Side-chain edits in a minibinder against D,D-heptose 1,7-bisphosphate phosphatase

Target, bacterial D,D-heptose 1,7-bisphosphate phosphatase: MSTERKAIFLDRDGVINQEINYLHKIEDFKFTDNCISALKLLQSAGYSLFIVTNQAGIGRGYYSESDFHNLMNWLDTELAKHGVNITDIEFCPHHPTGATGIYKRYCTCRKPKPGMLLNLIGKHDVDVSKSFMVGDKFSDLEAAEAAGIEKCILVKTGHAFRTENTPSRWQIFDSLFSFAQKLNQDS

Starting binder, 65 residues: QIRYRYHLELENVIRAARIFARTFPDRSDEELRAQFEKIAQYFSDPDDYETYIKEAKKLLEERRR

A model of the two together, with the target as the first chain:
């Protein structure tokens, strides 16, 4: 009998929070419309929730790992007020050319590479066949596919994309909330 | 750990491969091998690469039994 969990893997910027480039301060954080309601629906449907986020601003020197952790701790607390639990978070502070110091490298974790997703799948025994990735960029979904996740969701709440260039295997929704509503209707 | 930020974590990636093989039982061995080989290209440590490839071959053999 399988004990694997089903999961929703979430980009942060443009999916959970409004994109403002290099968000690292609590006072600048704004949820996308109906985000908390969306997360509640997904959790109620039995999905474990994960965040996988590129944070190249750390490597670029615009903010620190400590700034990132402080923001994410605040986010965990805010979500907990609404009964929402994020099971785990992965982030990548690297960039191969735009970062400095220890962060300047060709890592395996920066999306579209699958390292963050593979780590979470193994660490948390995730059933990838029942799991989704939700992103606002093609690189989010490319990372998911490289990790073996076939259920890829593209949302319109972040970076712009041209729908005519979007692979037909990816489903497009206006928001995380509209995806969560559809998934709940189909359950 | 600093290793998480730079490298694939071998044990977690092997567990992910085992899960992948189990949760897609109808995929061909060729499709699974291609996925495992694609992931293996991300290992920078040749010992980790060899360990992963060895485990992936065992997973494919176990599926046939």

The site centres on the target helix bearing L118, N119, I121 and G122. Target loops flank it, with H94, R105 and T108 on one side and V128 and the acidic E4, D125 and E150 on the other. The binder covers it with an N-terminal loop, helices 1 and 2, and the loop connecting them.

All complexes are modelled, and the binding outcomes are predicted from them, not measured. Each trial edits the template, the best design so far, and is compared with it. Edits are carried forward only where stated.

Trial 1. I19H/Y42L weakens the modelled interaction. On helix 1, H19 gains hydrogen bonds to target E4 and D125 but gives up packing against target I121. On helix 2, L42 keeps target P114 and loses K113. The lost packing may outweigh the new bonds, though neither edit is tested alone.

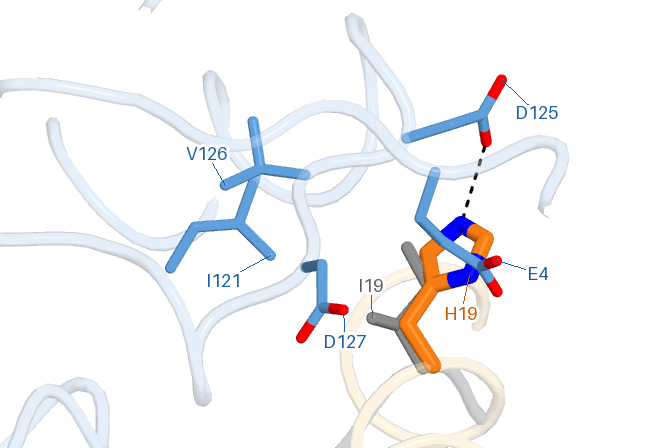
I19H beside target E4, I121 and D125, with the old side chain gray, the new one orange and target residues blue. Each close-up shows one of several predicted models, with close polar atoms joined by dashes; the text follows the consensus of the predictions, so the two can differ.

Trial 2. With F24I/I39L, predicted affinity falls sharply. In the connecting loop, F24 spans target V128, S129 and E150, whereas I24 reaches only V128. L39 on helix 2 still rests on target L118. Loss of the broad ring is a plausible cause, but either edit could contribute.

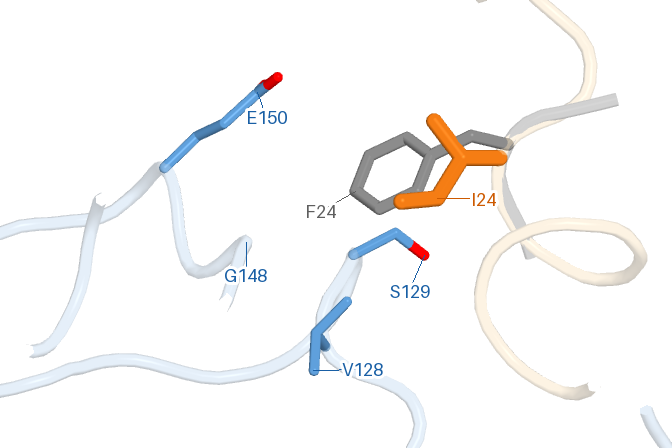
F24I with target V128, S129, G148 and E150.

Trial 3. R27I scores below the template. The connecting loop loses its salt bridge to target E150, and isoleucine finds no lasting contact, suggesting that this position needs reach and positive charge.

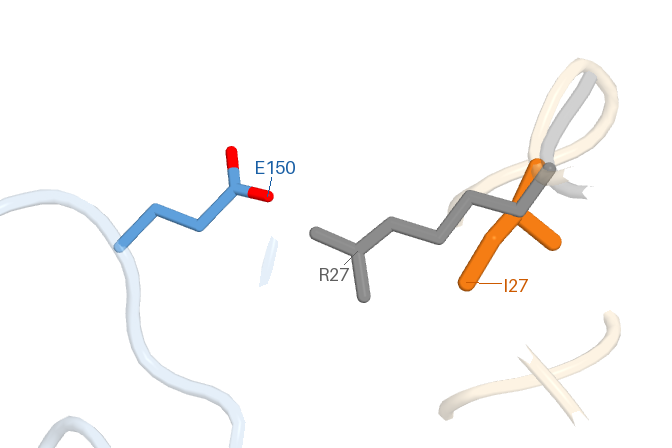
R27I with target E150.

Trial 4. E9K leaves predicted affinity about level. In the N-terminal loop, E9 only grazes target N119, while K9 hydrogen-bonds to it through the backbone. That bond needs no particular side chain, which may explain why reversing the charge matters little.

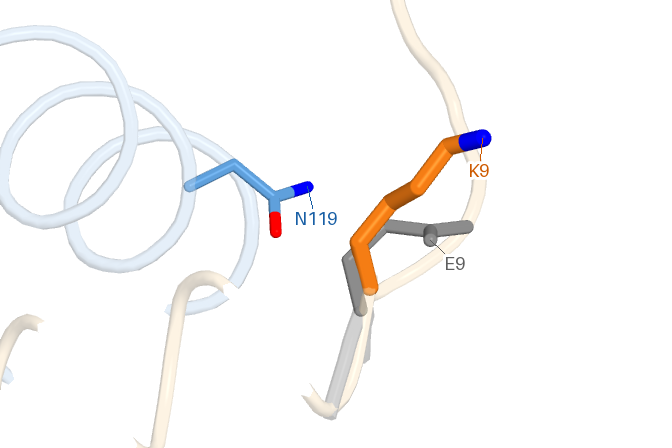
E9K with target N119.

Trial 5. I19P/I39F is far inferior by the score. P19 loses the packing against target E4, I121 and D125, and binder N12 no longer lies against target G122 and K123. F39 keeps target L118 and adds A147. Proline lacks a backbone amide hydrogen and may distort helix 1, although the bulkier F39 could share the blame.

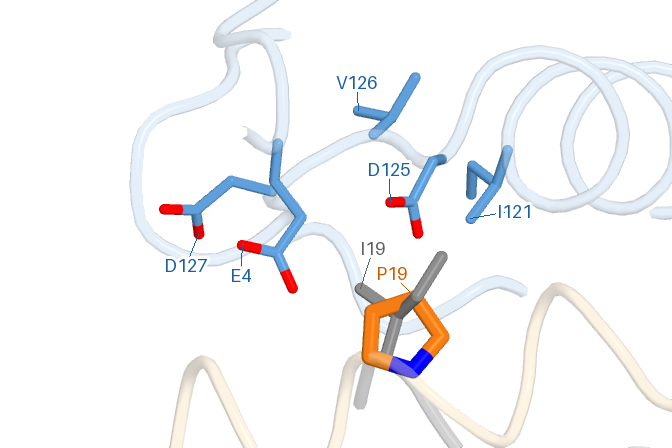
I19P with target E4, I121 and D125.

Trial 6. N12F/F24L makes the modelled interaction much weaker. N12 on helix 1 hydrogen-bonds to target N119, which phenylalanine cannot do. The binder adopts a different pose, with F12 against target T108, P114, G115 and L118, while L24 retains only target V128. Both the lost polar anchor and the reduced loop packing may matter.

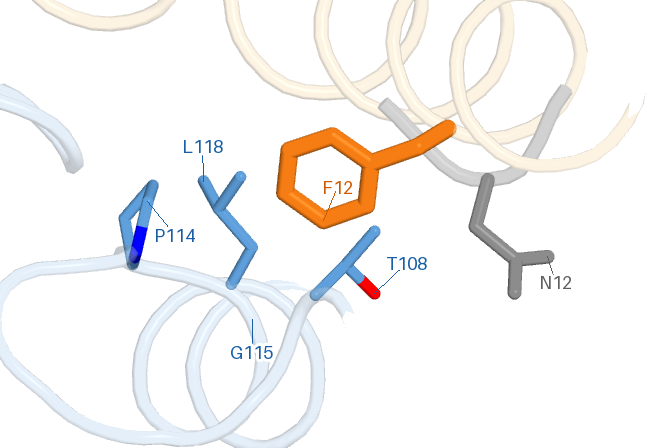
N12F with target T108, P114, G115 and L118, the old binder superposed on the new pose.

Trial 7. R15Y scores far below the template. From helix 1, R15 forms a salt bridge with target D125 and a hydrogen bond to the backbone of target G122. Tyrosine touches both and hydrogen-bonds to D125, but this apparently cannot replace the charge pair and backbone bond.

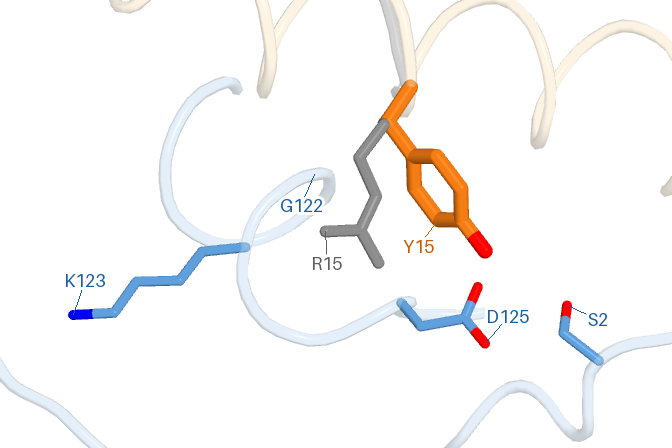
R15Y with target G122, K123 and D125.

Trial 8. I19V lowers predicted affinity. Valine, one carbon smaller, keeps target D125 but no longer reaches target E4 or I121. All the replacements tried here lose the I121 contact, which suggests that isoleucine's nonpolar reach is useful.

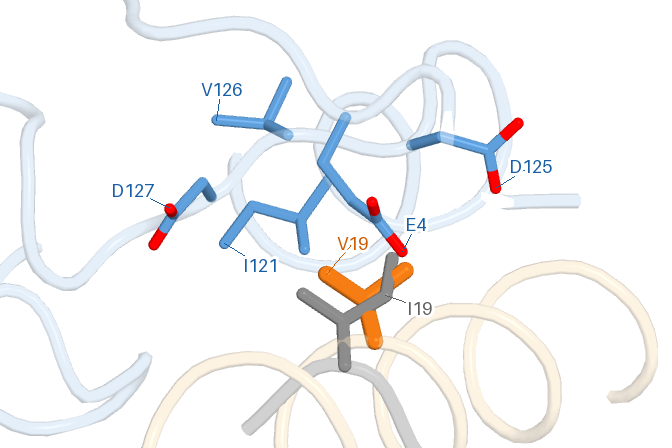
I19V with target E4, I121 and D125.

Trial 9. R22M is inferior by the score. A salt bridge from helix 1 to target E4 gives way to glancing contact with target M1 and T3, and binder L8 loses its backbone hydrogen bond to target T108. Methionine is long but neutral, so the missing charge is a likely cause.

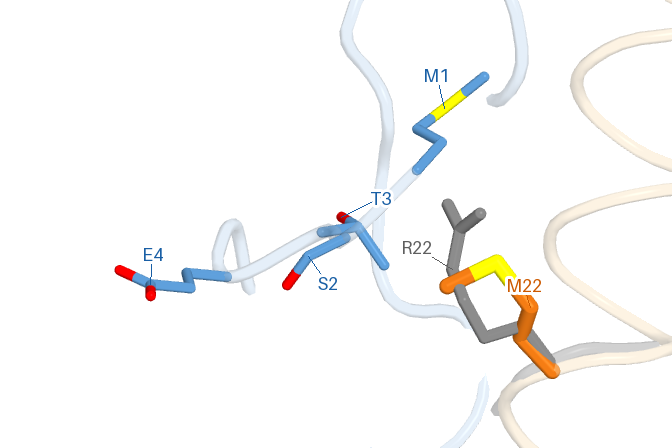
R22M with target M1, S2, T3 and E4.

Trial 10. L8I scores about the same as the template. This loop residue trades its backbone hydrogen bond to target T108 for wider packing across target T108, C109 and G115. The gain and loss may roughly cancel.

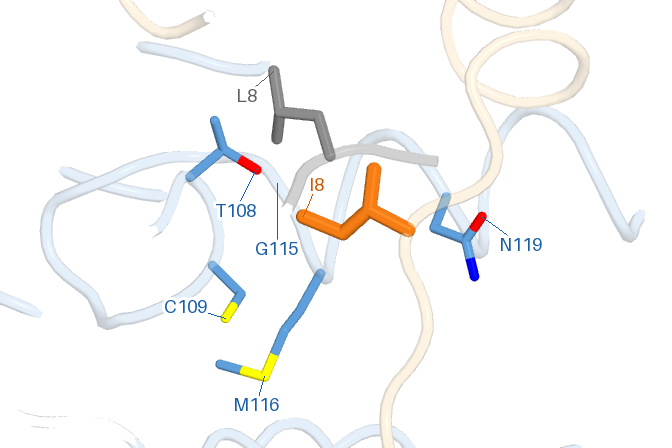
L8I with target T108, C109 and G115, the old binder superposed on the new pose.

Trial 11. Q35E causes a large fall in predicted affinity. Q35 on helix 2 hydrogen-bonds to the backbone of target A146, while E35 holds no stable contact. Glutamate cannot donate that bond, and its charge is probably unwelcome near backbone carbonyls and target E145.

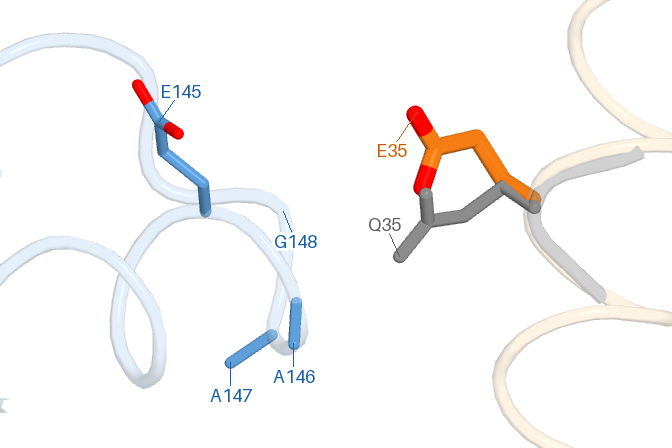
Q35E with target E145, A146, A147 and G148.

Trial 12. With R27K, predicted affinity rises, and the variant becomes the template. Lysine preserves the salt bridge to target E150 that isoleucine lost. Binder T23 gains a backbone hydrogen bond to target S129, while binder F20 loses target V128. The shorter cation may let the connecting loop settle more favorably.

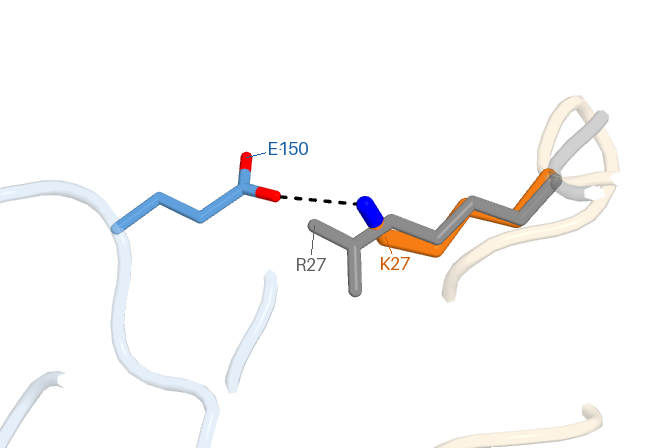
R27K with target E150.

Trial 13. A16L/I39T scores far below the new template. L16 on helix 1 adds target L118 to alanine's contact with I121, and T39 still touches L118. In the N-terminal loop, binder Y4 loses target E65 and binder L8 loses its backbone bond to target T108. Extra bulk at 16 may shift the binder, or polar threonine may suit the leucine poorly; the trial cannot separate these.

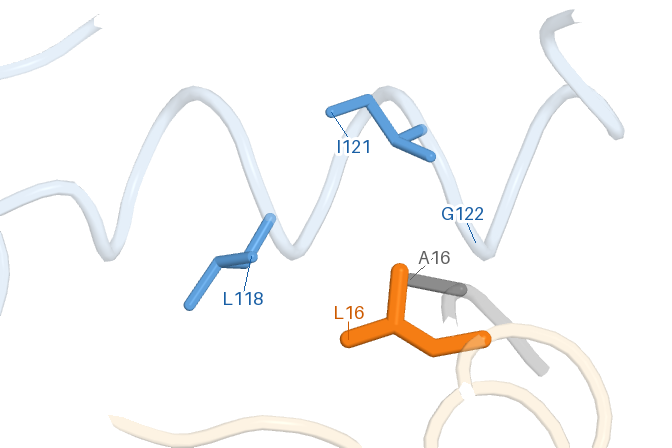
A16L with target L118, I121 and G122.

Trial 14. Y6L leaves the modelled interaction essentially unchanged. Leucine exchanges target H94 for C107, keeping the packing against target R105 and the backbone-to-backbone hydrogen bond with target T108. This loop position appears to rely more on its main chain than on its ring.

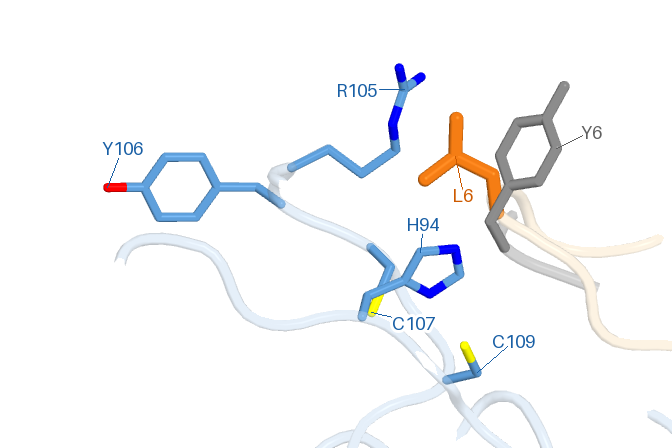
Y6L with target H94, R105 and C107.

Trial 15. I2E greatly weakens the modelled interaction. Near the binder's N-terminus, I2 lies against target M72 and I89, whereas glutamate finds no steady partner. Binder Y4 and L8 also lose their hydrogen bonds to target E65 and T108. A charge at this hydrophobic patch probably loosens the loop.

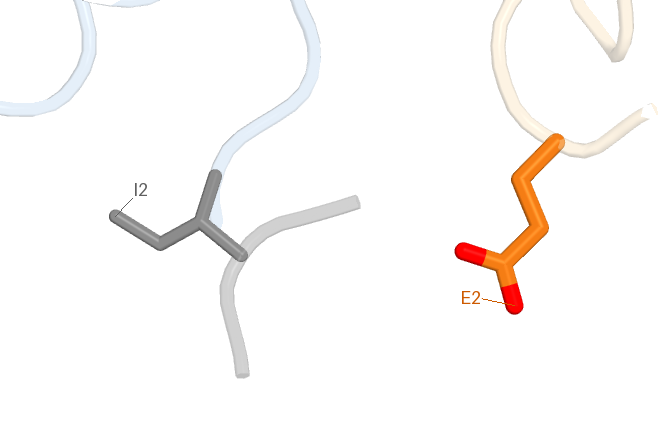
I2E, the old binder superposed on the new pose, with no target residue near enough to draw.

Trial 16. Q35E, now made on the template carrying K27, is again far inferior by the score. The bond to the backbone of target A146 disappears as before, and a new contact between binder Y42 and target T108 does not compensate. The repeat supports the inference that an acid is poorly suited here.

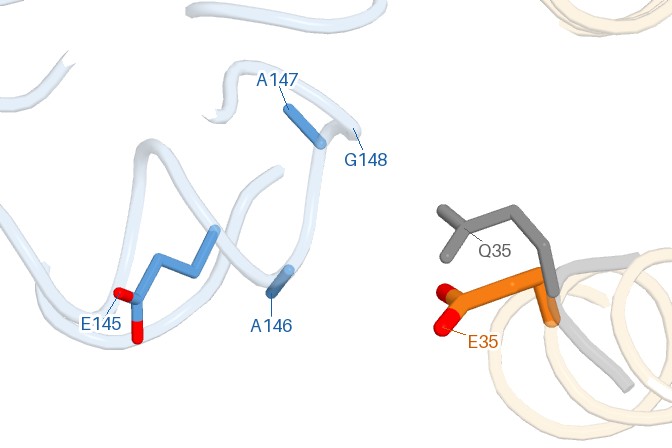
Q35E beside target E145, A146, A147 and G148.

Trial 17. T23V/Q35H strengthens the modelled interaction, and both edits enter the template. At the end of helix 1, V23 keeps target D127 and packs against target S129 in place of the earlier backbone bond. H35 only skims target A146, A147 and G148, while binder R5 gains a salt bridge to target E90. Neither edit can be credited alone. Since the A146 bond is lost here too, the penalty for Q35E may owe more to charge than to that bond.

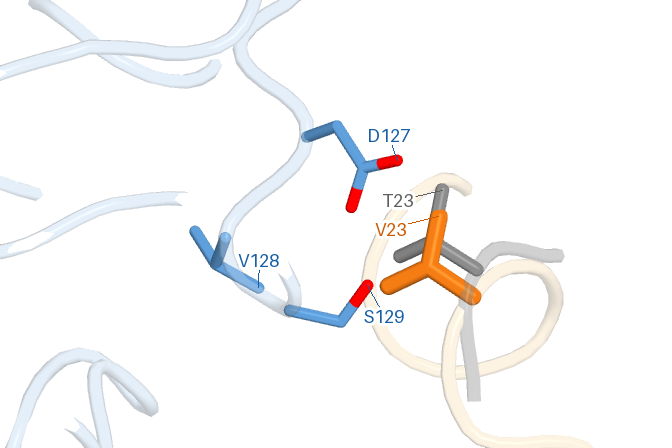
T23V with target D127, V128 and S129.

Trial 18. R15N scores far below the template. The variant cannot be placed reliably on the target, so its contacts are uncertain. Asparagine is short and neutral, and, as with tyrosine, loss of the salt bridge to target D125 is a plausible cause.

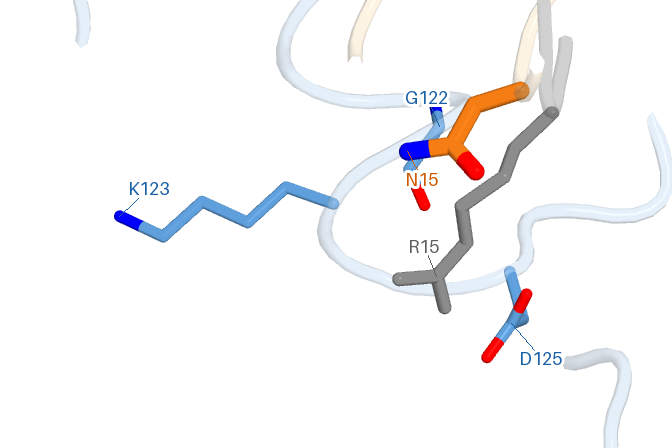
R15N with target G122, K123 and D125, the variant superposed on the earlier design's pose.

The best design overall comes from trial 17 and carries T23V/R27K/Q35H. It scores far above the starting binder, and its interface is predicted with confidence.

Final binder: QIRYRYHLELENVIRAARIFARVFPDKSDEELRAHFEKIAQYFSDPDDYETYIKEAKKLLEERRR

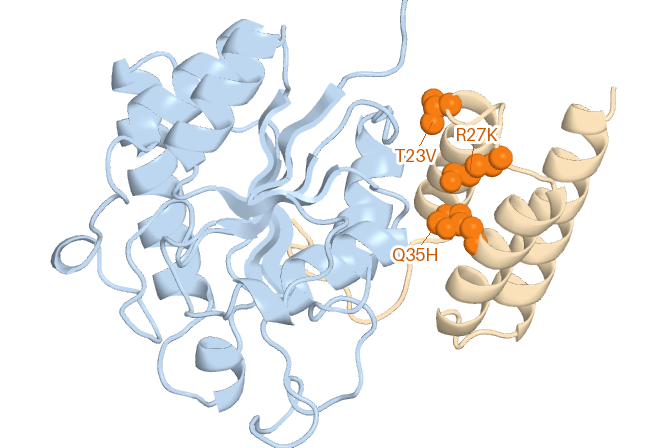
The final complex, with the target pale blue, the binder pale orange and side chains that differ from the start as orange spheres.

The predictions favor a binder that meets the target's acidic residues with long, positive side chains: R15 for target D125, R22 for target E4, and lysine over arginine at 27 for target E150. Alongside these they favor nonpolar packing, with isoleucine at 19 and, judging from paired edits, an aromatic ring at 24 against target V128. The best design also keeps polar N12 at target N119, small A16 at target I121, I39 at target L118 and Y42 at target P114, though none is tested singly. Binder V23 and H35 are favored as a pair.

In the N-terminal loop, the predictions favor a hydrophobic residue at 2 and backbone pairing with target T108, with some freedom of side chain at 6, 8 and 9. They disfavor neutral residues at 15, 22 and 27, glutamate at 2 or 35, a shorter side chain at 19 and, probably, proline within helix 1.